# Mutating a minibinder against a Chara braunii stress-response A/B barrel protein

The target was the stress-response A/B barrel domain-containing protein from Chara braunii.

Target sequence: MLRHVALLEMKDGTPDSAVAGILTELESLKRTLPAEVKLVNYTFGQDAGLVPSGNAHVAVVADFEDEDGYRAYQSNAEHQAIIKNFIIPHLRKLTTSQFIIKA

Starting binder sequence: MSKKKKKKGERLSKKQKKILKKLAKEMDNIAKEAAKKGSKLAGEIGNIMIRADFEVYQFIEEGDPEEFEEFVKYLKEKLKEAKELFKESQ

Predicted complex (target, then binder):
């Protein structure tokens, strides 16, 4: 199983509605991603505020059965449109990692 | 909040912004073509495209005009990388 993690650091002054919009679009994407994405888990949320500073503001965790699922996710047009239209205008920094986890 | 204040007239020109947007569009087109043709490297090309789109957006908003030519060179190198990946997957 392949786990993909994305951490979004938002620009200062990003309104709460922009963060809520990102999460709403990801909930919609969760329902519409095609079977070739082989999505096992898809979890995301706003930082809980447990640390005073330095945390990313949004975390996205996606689990795929294999690398082919991850590649289909990365090439998916609806996913890319969410990034371009909802995330990039407010984004300061994007950090990602992909790693293997044993089922 | 930016730590550097820019003088008026040190922002990117409309022509410079158009050049950057054109390069981002070329990247978008390669990513779309790779996905349409079912390239096994479409995901990698898509990742390059998304990062390039983000960097273009940032440079248009906050980029130093004196760095414009070096940034264009960087984007052309990323575009070349995406083209080579697409070619390898054919």
């Amino acid at each position: 199983m392949l786990r993909h993690v994305a951490l979004l650091e938002m620009k200062d002054g990003t309104p709460d509605s922009a963060v809520a919009g990102i999460l709403t679009e990801l909930e919609s994407l969760k329902r519409t991603l095609p079977a070739e994405v082989k999505l096992v888990n898809y979890t995301f949320g706003q930082d809980a505020g447990l640390v005073p500073s330095g945390n990313a503001h949004v975390a996205v965790v996606a689990d795929f059965e294999d690398e082919d699922g991850y590649r289909a996710y990365q090439s998916n047009a609806e996913h890319q449109a969410i990034i371009k239209n909802f995330i990039i205008p407010h984004l300061r920094k994007l950090t990602t990692s992909q790693f293997i986890i044993k089922a | 909040m930016s730590k550097k204040k820019k003088k008026k007239g040190e922002r990117l020109s409309k022509k410079q912004k158009k050049i950057l947007k054109k390069l981002a569009k070329e990247m978008d087109n390669i990513a779309k073509e790779a996905a349409k043709k079912g390239s096994k490297l479409a995901g990698e090309i898509g990742n390059i495209m998304i990062r390039a789109d983000f960097e273009v957006y940032q440079f248009i908003e906050e980029g130093d005009p004196e760095e414009f030519e070096e940034f264009v060179k960087y984007l052309k190198e990323k575009l070349k990388e995406a083209k080579e990946l697409f070619k390898e997957s054919q």

Every structure and outcome here came from computational prediction rather than measurement.

## G43A, G46A and F54L

Introducing G43A, G46A and F54L, all in the binder's second helix, was predicted to raise binding. Ala43 settled against target Arg71, which glycine had only brushed, while Ala46 stayed in light contact with target Gln74 and Gln80. Leu54 took over phenylalanine's packing on target Ile88 and Leu91.

Nearby, binder Asn47 gained a hydrogen bond to target Tyr70, and binder Arg51 packed against target Leu94 and bonded to its backbone, although binder Ile50 drew away from target Gln80 and Lys84. Alanine favors a helix more than glycine does, so a steadier helix may have helped, but no mutation could be credited alone. This mutant became the baseline.

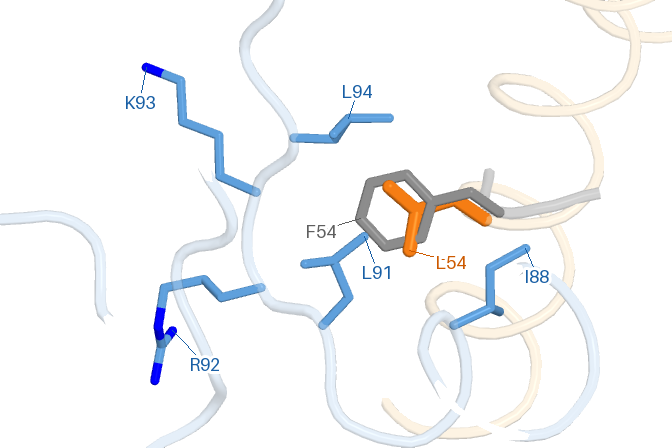
F54L near target Ile88, Leu91 and Leu94, with the old side chain in gray, the new one in orange and target residues in blue. The close-ups each come from a single predicted structure, whose polar contacts are dashed; only those that persist from model to model count as bonds in the text.

## A43V and L54Q

Modeling suggested that, upon A43V and L54Q, the binder lost much of its affinity. No reliable bound structure emerged, leaving only the old contacts as clues. Branched valine may have crowded target Arg71, while glutamine put a polar amide where leucine had met the hydrophobic target residues Ile88 and Leu91. Either could have been responsible, and both were dropped.

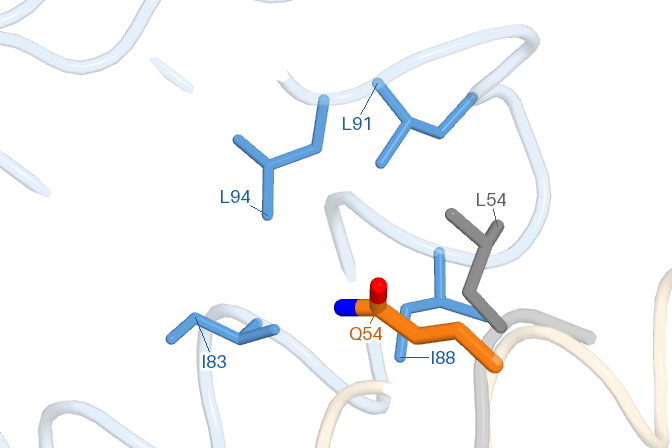
L54Q laid onto the earlier design's pose, near target Ile83, Ile88, Leu91 and Leu94.

## Y57H

Predicted affinity after Y57H stood far below that of the baseline, which was kept. Binder Tyr57, farther along helix 2, had rested on target Ile88 and Pro89. Histidine offers a smaller, more polar ring, which may have covered that loop too poorly in this particular design, but the mutant's placement was too uncertain to tell.

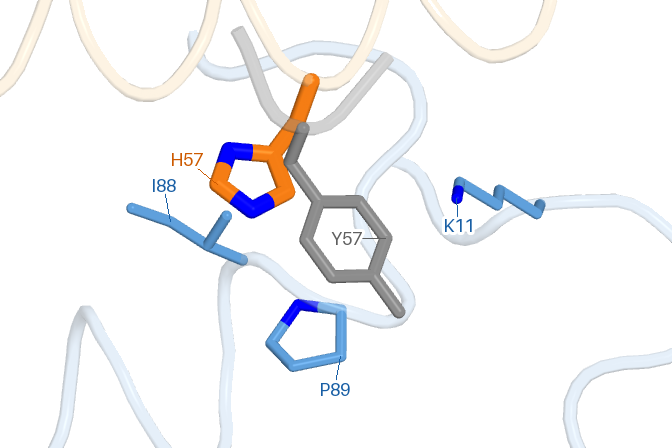
Y57H beside target Lys11, Ile88 and Pro89.

## D53Q

Binding was modeled for D53Q, which hurt it badly. Binder Asp53, in helix 2, had only grazed target Lys84 and Ile88 in the baseline, and the mutant gave no dependable complex. The swap removed a negative charge near a lysine, but such slight contacts did not explain so large a loss. The baseline stood.

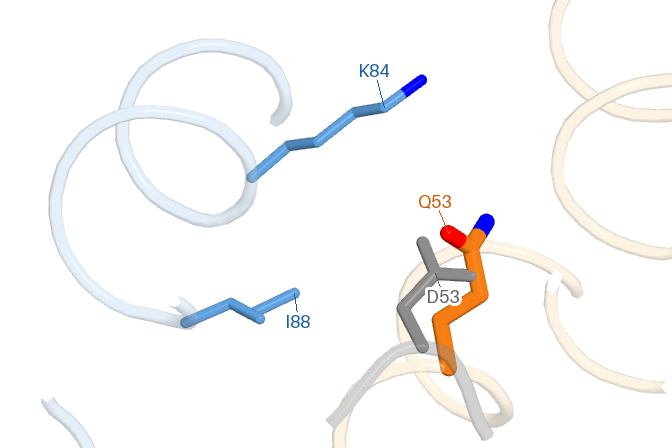
D53Q beside target Lys84 and Ile88.

## I50M and D53Y

The computed result for I50M with D53Y was much weaker binding. Binder Ile50 had sat against target Ile83, and the mutant could not be placed with confidence. Flexible methionine may have fitted that hydrophobic spot less well, or tyrosine may have been too bulky beside target Lys84 and Ile88. Neither was retained.

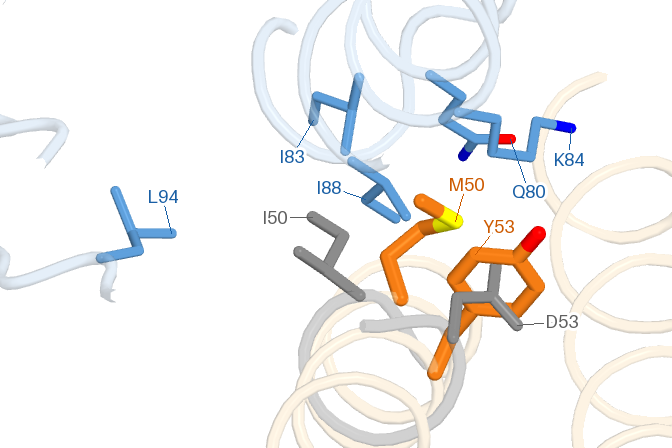
I50M and D53Y near target Gln80, Ile83, Lys84 and Ile88.

## A43R

For A43R, the model expected binding to fall sharply. It found no convincing complex once a long, positive side chain replaced the methyl group lying against target Arg71. Charge repulsion was plausible, and crowding would also fit the earlier loss with valine here. The baseline kept Ala43.

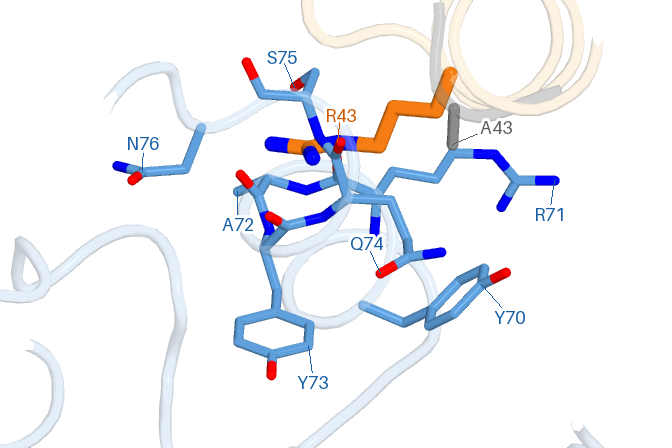
A43R laid onto the earlier design's pose, near target Tyr70, Arg71, Gln74 and Ser75.

## N47L, I50V and Y57F

Introducing N47L, I50V and Y57F lowered predicted binding greatly, and the mutant was set aside. Leucine could not reproduce the hydrogen bonds from binder Asn47 to target Tyr70 and Gln74. Valine offered less surface to target Ile83, and phenylalanine lacked the hydroxyl of the ring lying on target Ile88 and Pro89. With no trustworthy structure, the blame could not be divided.

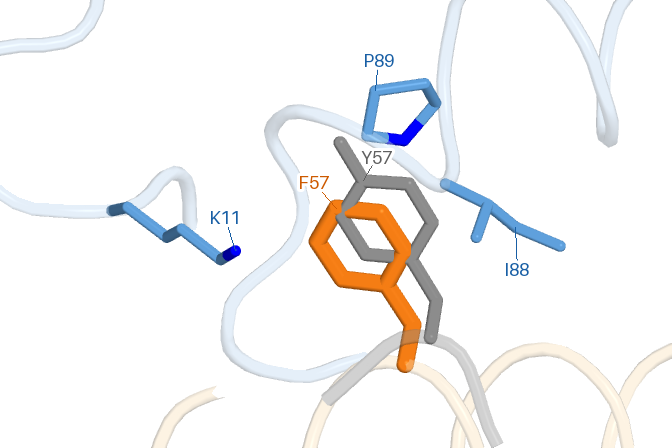
Y57F beside target Lys11, Ile88 and Pro89.

## M49N

Modeling suggested that, upon M49N, the binder retained about the same affinity. Met49, in helix 2, had leaned on target Gln80, whereas asparagine found no lasting partner, and binder Leu54 also slipped off target Ile88. Both contacts therefore seemed dispensable. With no clear gain, the baseline kept methionine.

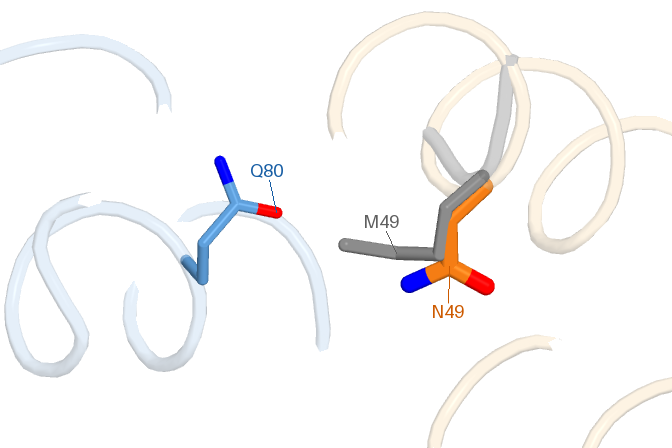
M49N beside target Gln80.

## A42G, E44F and N47V

Computed affinity after A42G, E44F and N47V stood far below the baseline's, and no credible complex formed. Phenylalanine could not replace the salt bridge from binder Glu44 to target Arg71, nor valine the hydrogen bonds from binder Asn47. Binder Ala42 had only skimmed target Ser75, but glycine may have loosened helix 2. Any of these could have mattered, and all were discarded.

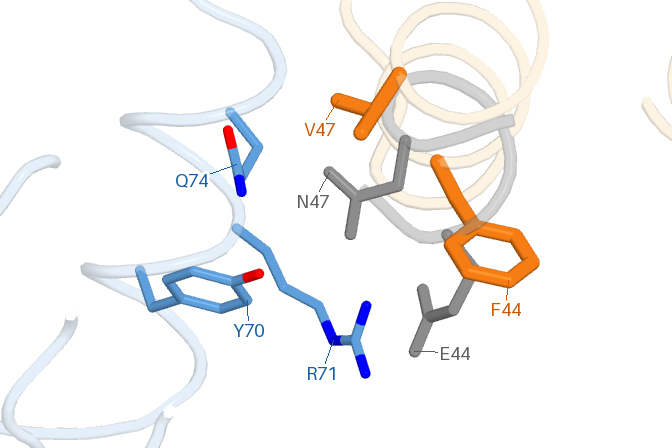
N47V and E44F near target Tyr70, Arg71 and Gln74.

## R51K

Binding was evaluated for R51K, which hurt it in the prediction. Binder Arg51 had reached from helix 2 to lie against target Leu94 and hydrogen-bond to its backbone. Lysine held no stable contact, and the bonds from binder Asn47 to target Tyr70 and from binder Gln58 to the backbone of target Leu91 also disappeared. Since the charge was unchanged, arginine's reach and broad guanidinium group probably mattered. Arg51 stayed.

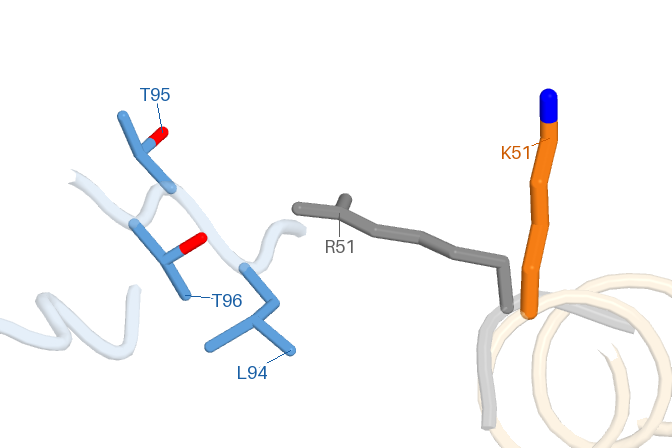
R51K beside target Leu94, Thr95 and Thr96.

## L54R

The calculation for L54R gave far weaker binding, so leucine remained. The mutant had no well-defined position on the target. Arginine brought a charge to the hydrophobic patch of target Ile88 and Leu91, where it would probably shed water with little in return. That reading also fitted the tolerance of phenylalanine and leucine and the loss in the glutamine-containing mutant.

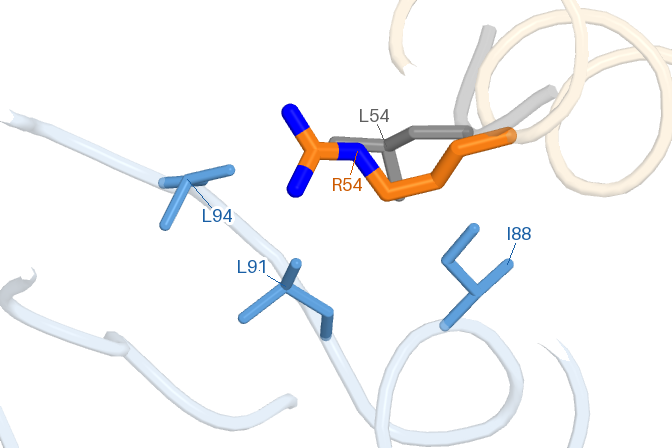
L54R laid onto the earlier design's pose, near target Ile88, Leu91 and Leu94.

## Q58L

For Q58L, the model expected binding to rise. Gln58, late in the binder's second helix, had hydrogen-bonded to the backbone of target Leu91 and Arg92, while leucine merely brushed those residues and target Lys11. Binder Leu54 lost its packing on target Ile88, but binder Glu62 gained a salt bridge to target Arg92. That bridge may have outweighed the losses, since hydrogen bonds that compete with water often add little. This mutant became the baseline.

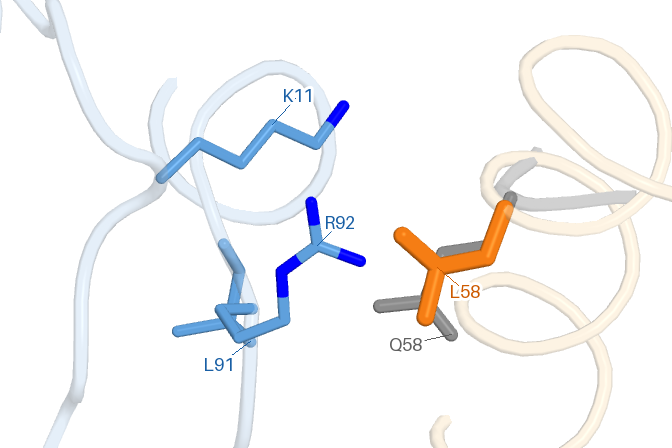
Q58L beside target Lys11, Leu91 and Arg92.

## D28E and Y57H

Introducing D28E and Y57H raised predicted binding, and both entered the baseline. Glu28, in the binder's first helix, preserved aspartate's salt bridge to target Lys84, although binder Lys25 now approached that same positive charge. His57 still rested on target Ile88 and Pro89, and added hydrogen bonds to target Lys11 and the Pro89 backbone.

Histidine's ring nitrogens can donate and accept hydrogen bonds, which plausibly suited this partly polar site. Yet Y57H alone had fared very poorly, so its effect apparently depended on context, here Glu28, Leu58 or both.

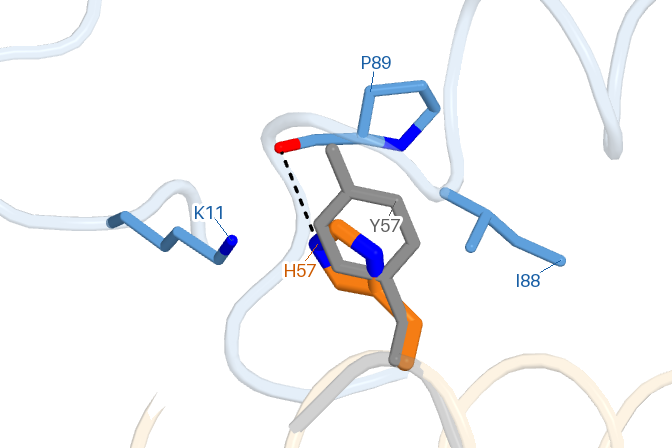
Y57H near target Lys11, Ile88 and Pro89.

## A46G, N47A and E61D

Modeling suggested that, upon A46G, N47A and E61D in helix 2, the binder lost a great deal of affinity. Its placement became unreliable. Alanine lacked the amide that had bonded to target Tyr70 and Gln74, glycine may have softened the helix, and aspartate may have been too short to keep binder Glu61's salt bridge to target Lys11. The causes were not separated, and the baseline was unchanged.

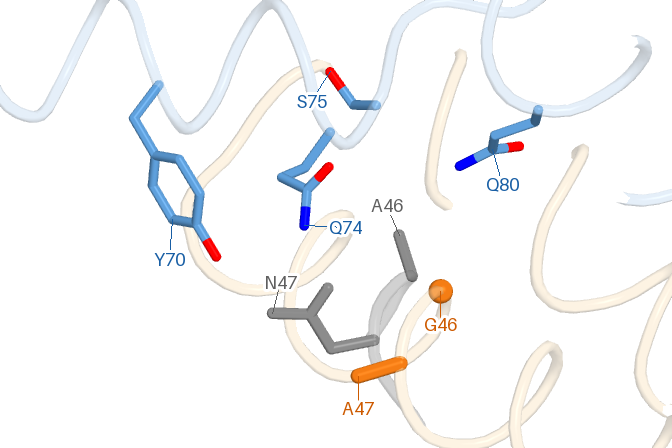
N47A and A46G near target Tyr70, Gln74, Ser75 and Gln80.

## K15E, M49N and D53Q

Predicted affinity after K15E, M49N and D53Q stood above that of the baseline, and all were carried forward. Binder position 15, in helix 1, had no persistent target contact before or after. Asn49 touched target Gln80 more lightly than methionine had, and Gln53, like aspartate, only grazed target Ile88. Elsewhere, binder Ile50 and Leu58 gained packing on target Gln80 and Arg92 respectively, while binder Lys32 neared the like-charged target Lys84.

The binder may have seated itself more snugly. Still, M49N alone had been neutral and D53Q alone very damaging in an earlier baseline, and the contacts did not explain the reversal.

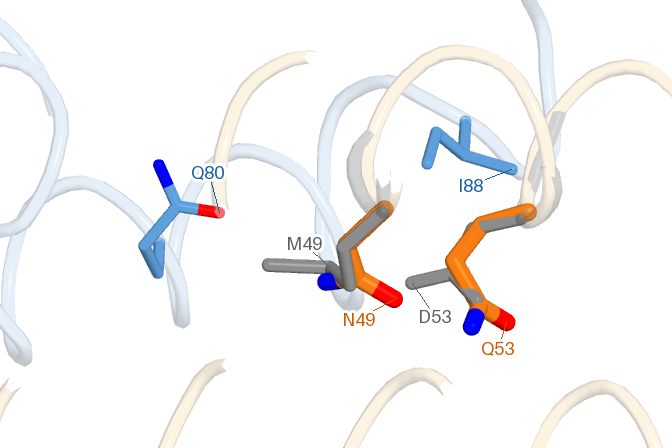
M49N and D53Q near target Gln80 and Ile88.

## A35G, H57E and E62R

Binding was computed for A35G, H57E and E62R, which together hurt it severely and were dropped. Glu57 lost histidine's packing and hydrogen bonds around target Lys11, Ile88 and Pro89, keeping only a glancing contact with Ile88. Arg62 turned the salt bridge with target Arg92 into a meeting of positive charges. These seemed likelier causes than Gly35 in helix 1, which skimmed target Ser75 just as alanine had.

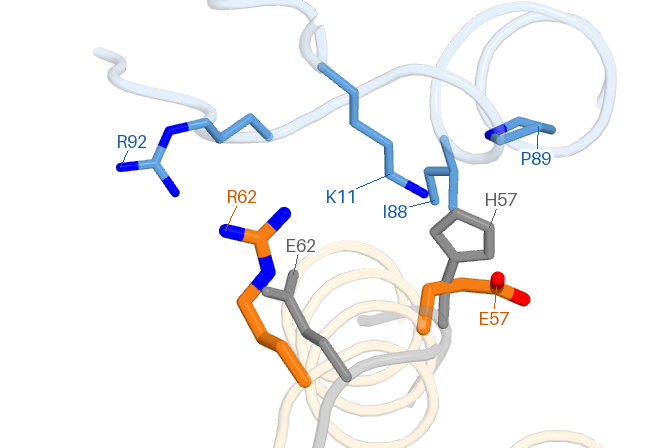
H57E and E62R near target Lys11, Ile88, Pro89 and Arg92.

## F71V

The prediction for F71V was essentially unaltered binding. This binder position lay in helix 3, where neither side chain engaged the target. Binder Lys25 moved away from target Lys84 without evident benefit, hinting that their repulsion was minor. The baseline kept Phe71.

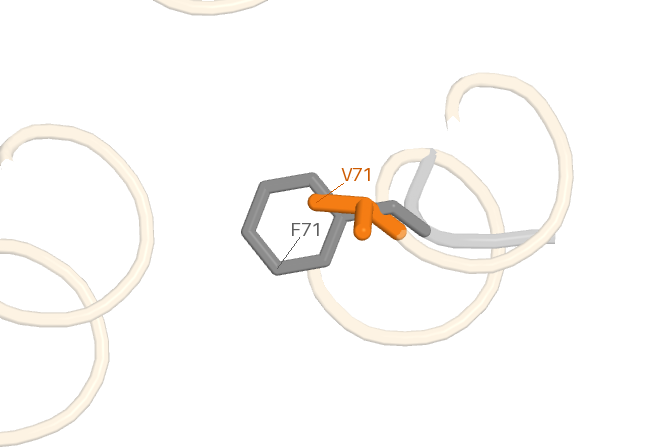
F71V, with no target residue close enough to be drawn.

## E28Q and L58D

For E28Q with L58D, the model expected binding to fall steeply. Gln28 made only a hydrogen bond to target Lys84, where glutamate had supplied packing and a salt bridge. Asp58 traded leucine's packing on target Arg92 for a salt bridge to target Lys11, and binder Arg51 stopped packing against target Leu94. The new bridge apparently did not repay these losses, even with binder Lys25 and Lys32 farther from target Lys84. Neither mutation was kept.

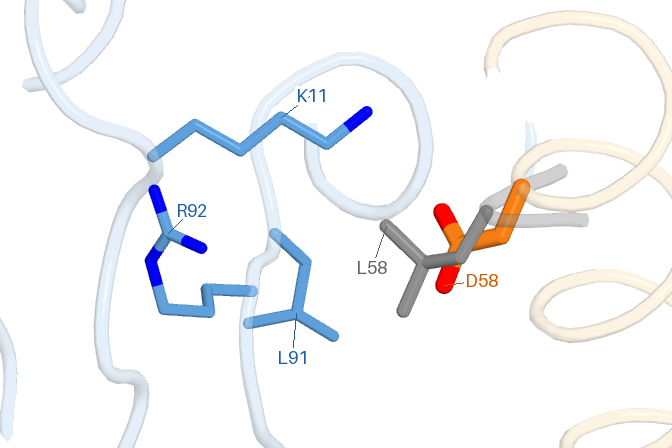
L58D beside target Lys11, Leu91 and Arg92.

## K5L, E10V and A52V

Introducing K5L, E10V and A52V left predicted binding about intact. Binder positions 5 and 10 lay in a loop and position 52 in helix 2, and none held on to the target before or after. The added hydrophobic surface presumably had nothing on the target to bury, and the baseline stayed.

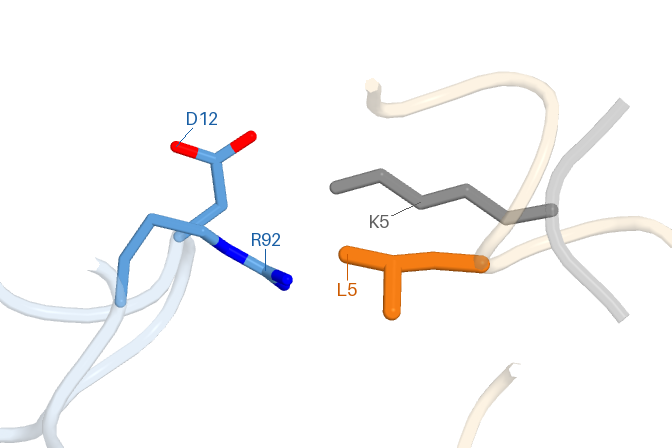
K5L with target Asp12 and Arg92.

## The final design and what the target favored

The best design carried K15E, D28E, G43A, G46A, M49N, D53Q, F54L, Y57H and Q58L. It was predicted to bind far better than the starting binder, with a confidently modeled interface.

Final binder sequence: MSKKKKKKGERLSKEQKKILKKLAKEMENIAKEAAKKGSKLAAEIANINIRAQLEVHLFIEEGDPEEFEEFVKYLKEKLKEAKELFKESQ

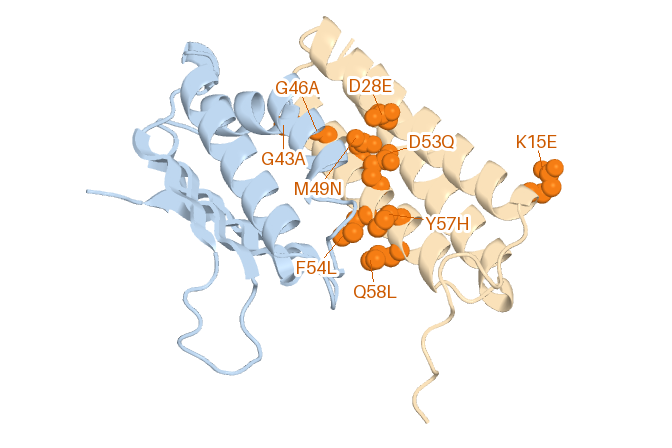
The whole final complex, with the target in pale blue, the binder in pale orange and side chains that differ from the start as orange spheres.

The predictions favored an interface carried by the binder's second helix. At one end, they favored a small Ala43 and an acidic Glu44 against target Arg71, with Asn47's amide bonding to target Tyr70 and Gln74. In the middle, hydrophobic Ile50 and Leu54 met target Ile83 and Leu91, and binder Arg51 reached the backbone of target Leu94. At the far end, they favored a ring at position 57 over target Ile88 and Pro89, with Leu58 against target Arg92. Binder glutamates at 28, 61 and 62 paired with target Lys84, Lys11 and Arg92 respectively.

Single mutations argued against arginine at binder positions 43 and 54 and lysine at 51. Mutants that replaced Asn47, Ile50 or a salt-bridging glutamate also had much weaker predicted binding, though those changes always came with others. Y57H and D53Q were each damaging alone yet part of later gains, so the predictions favored them only in the right surrounding sequence.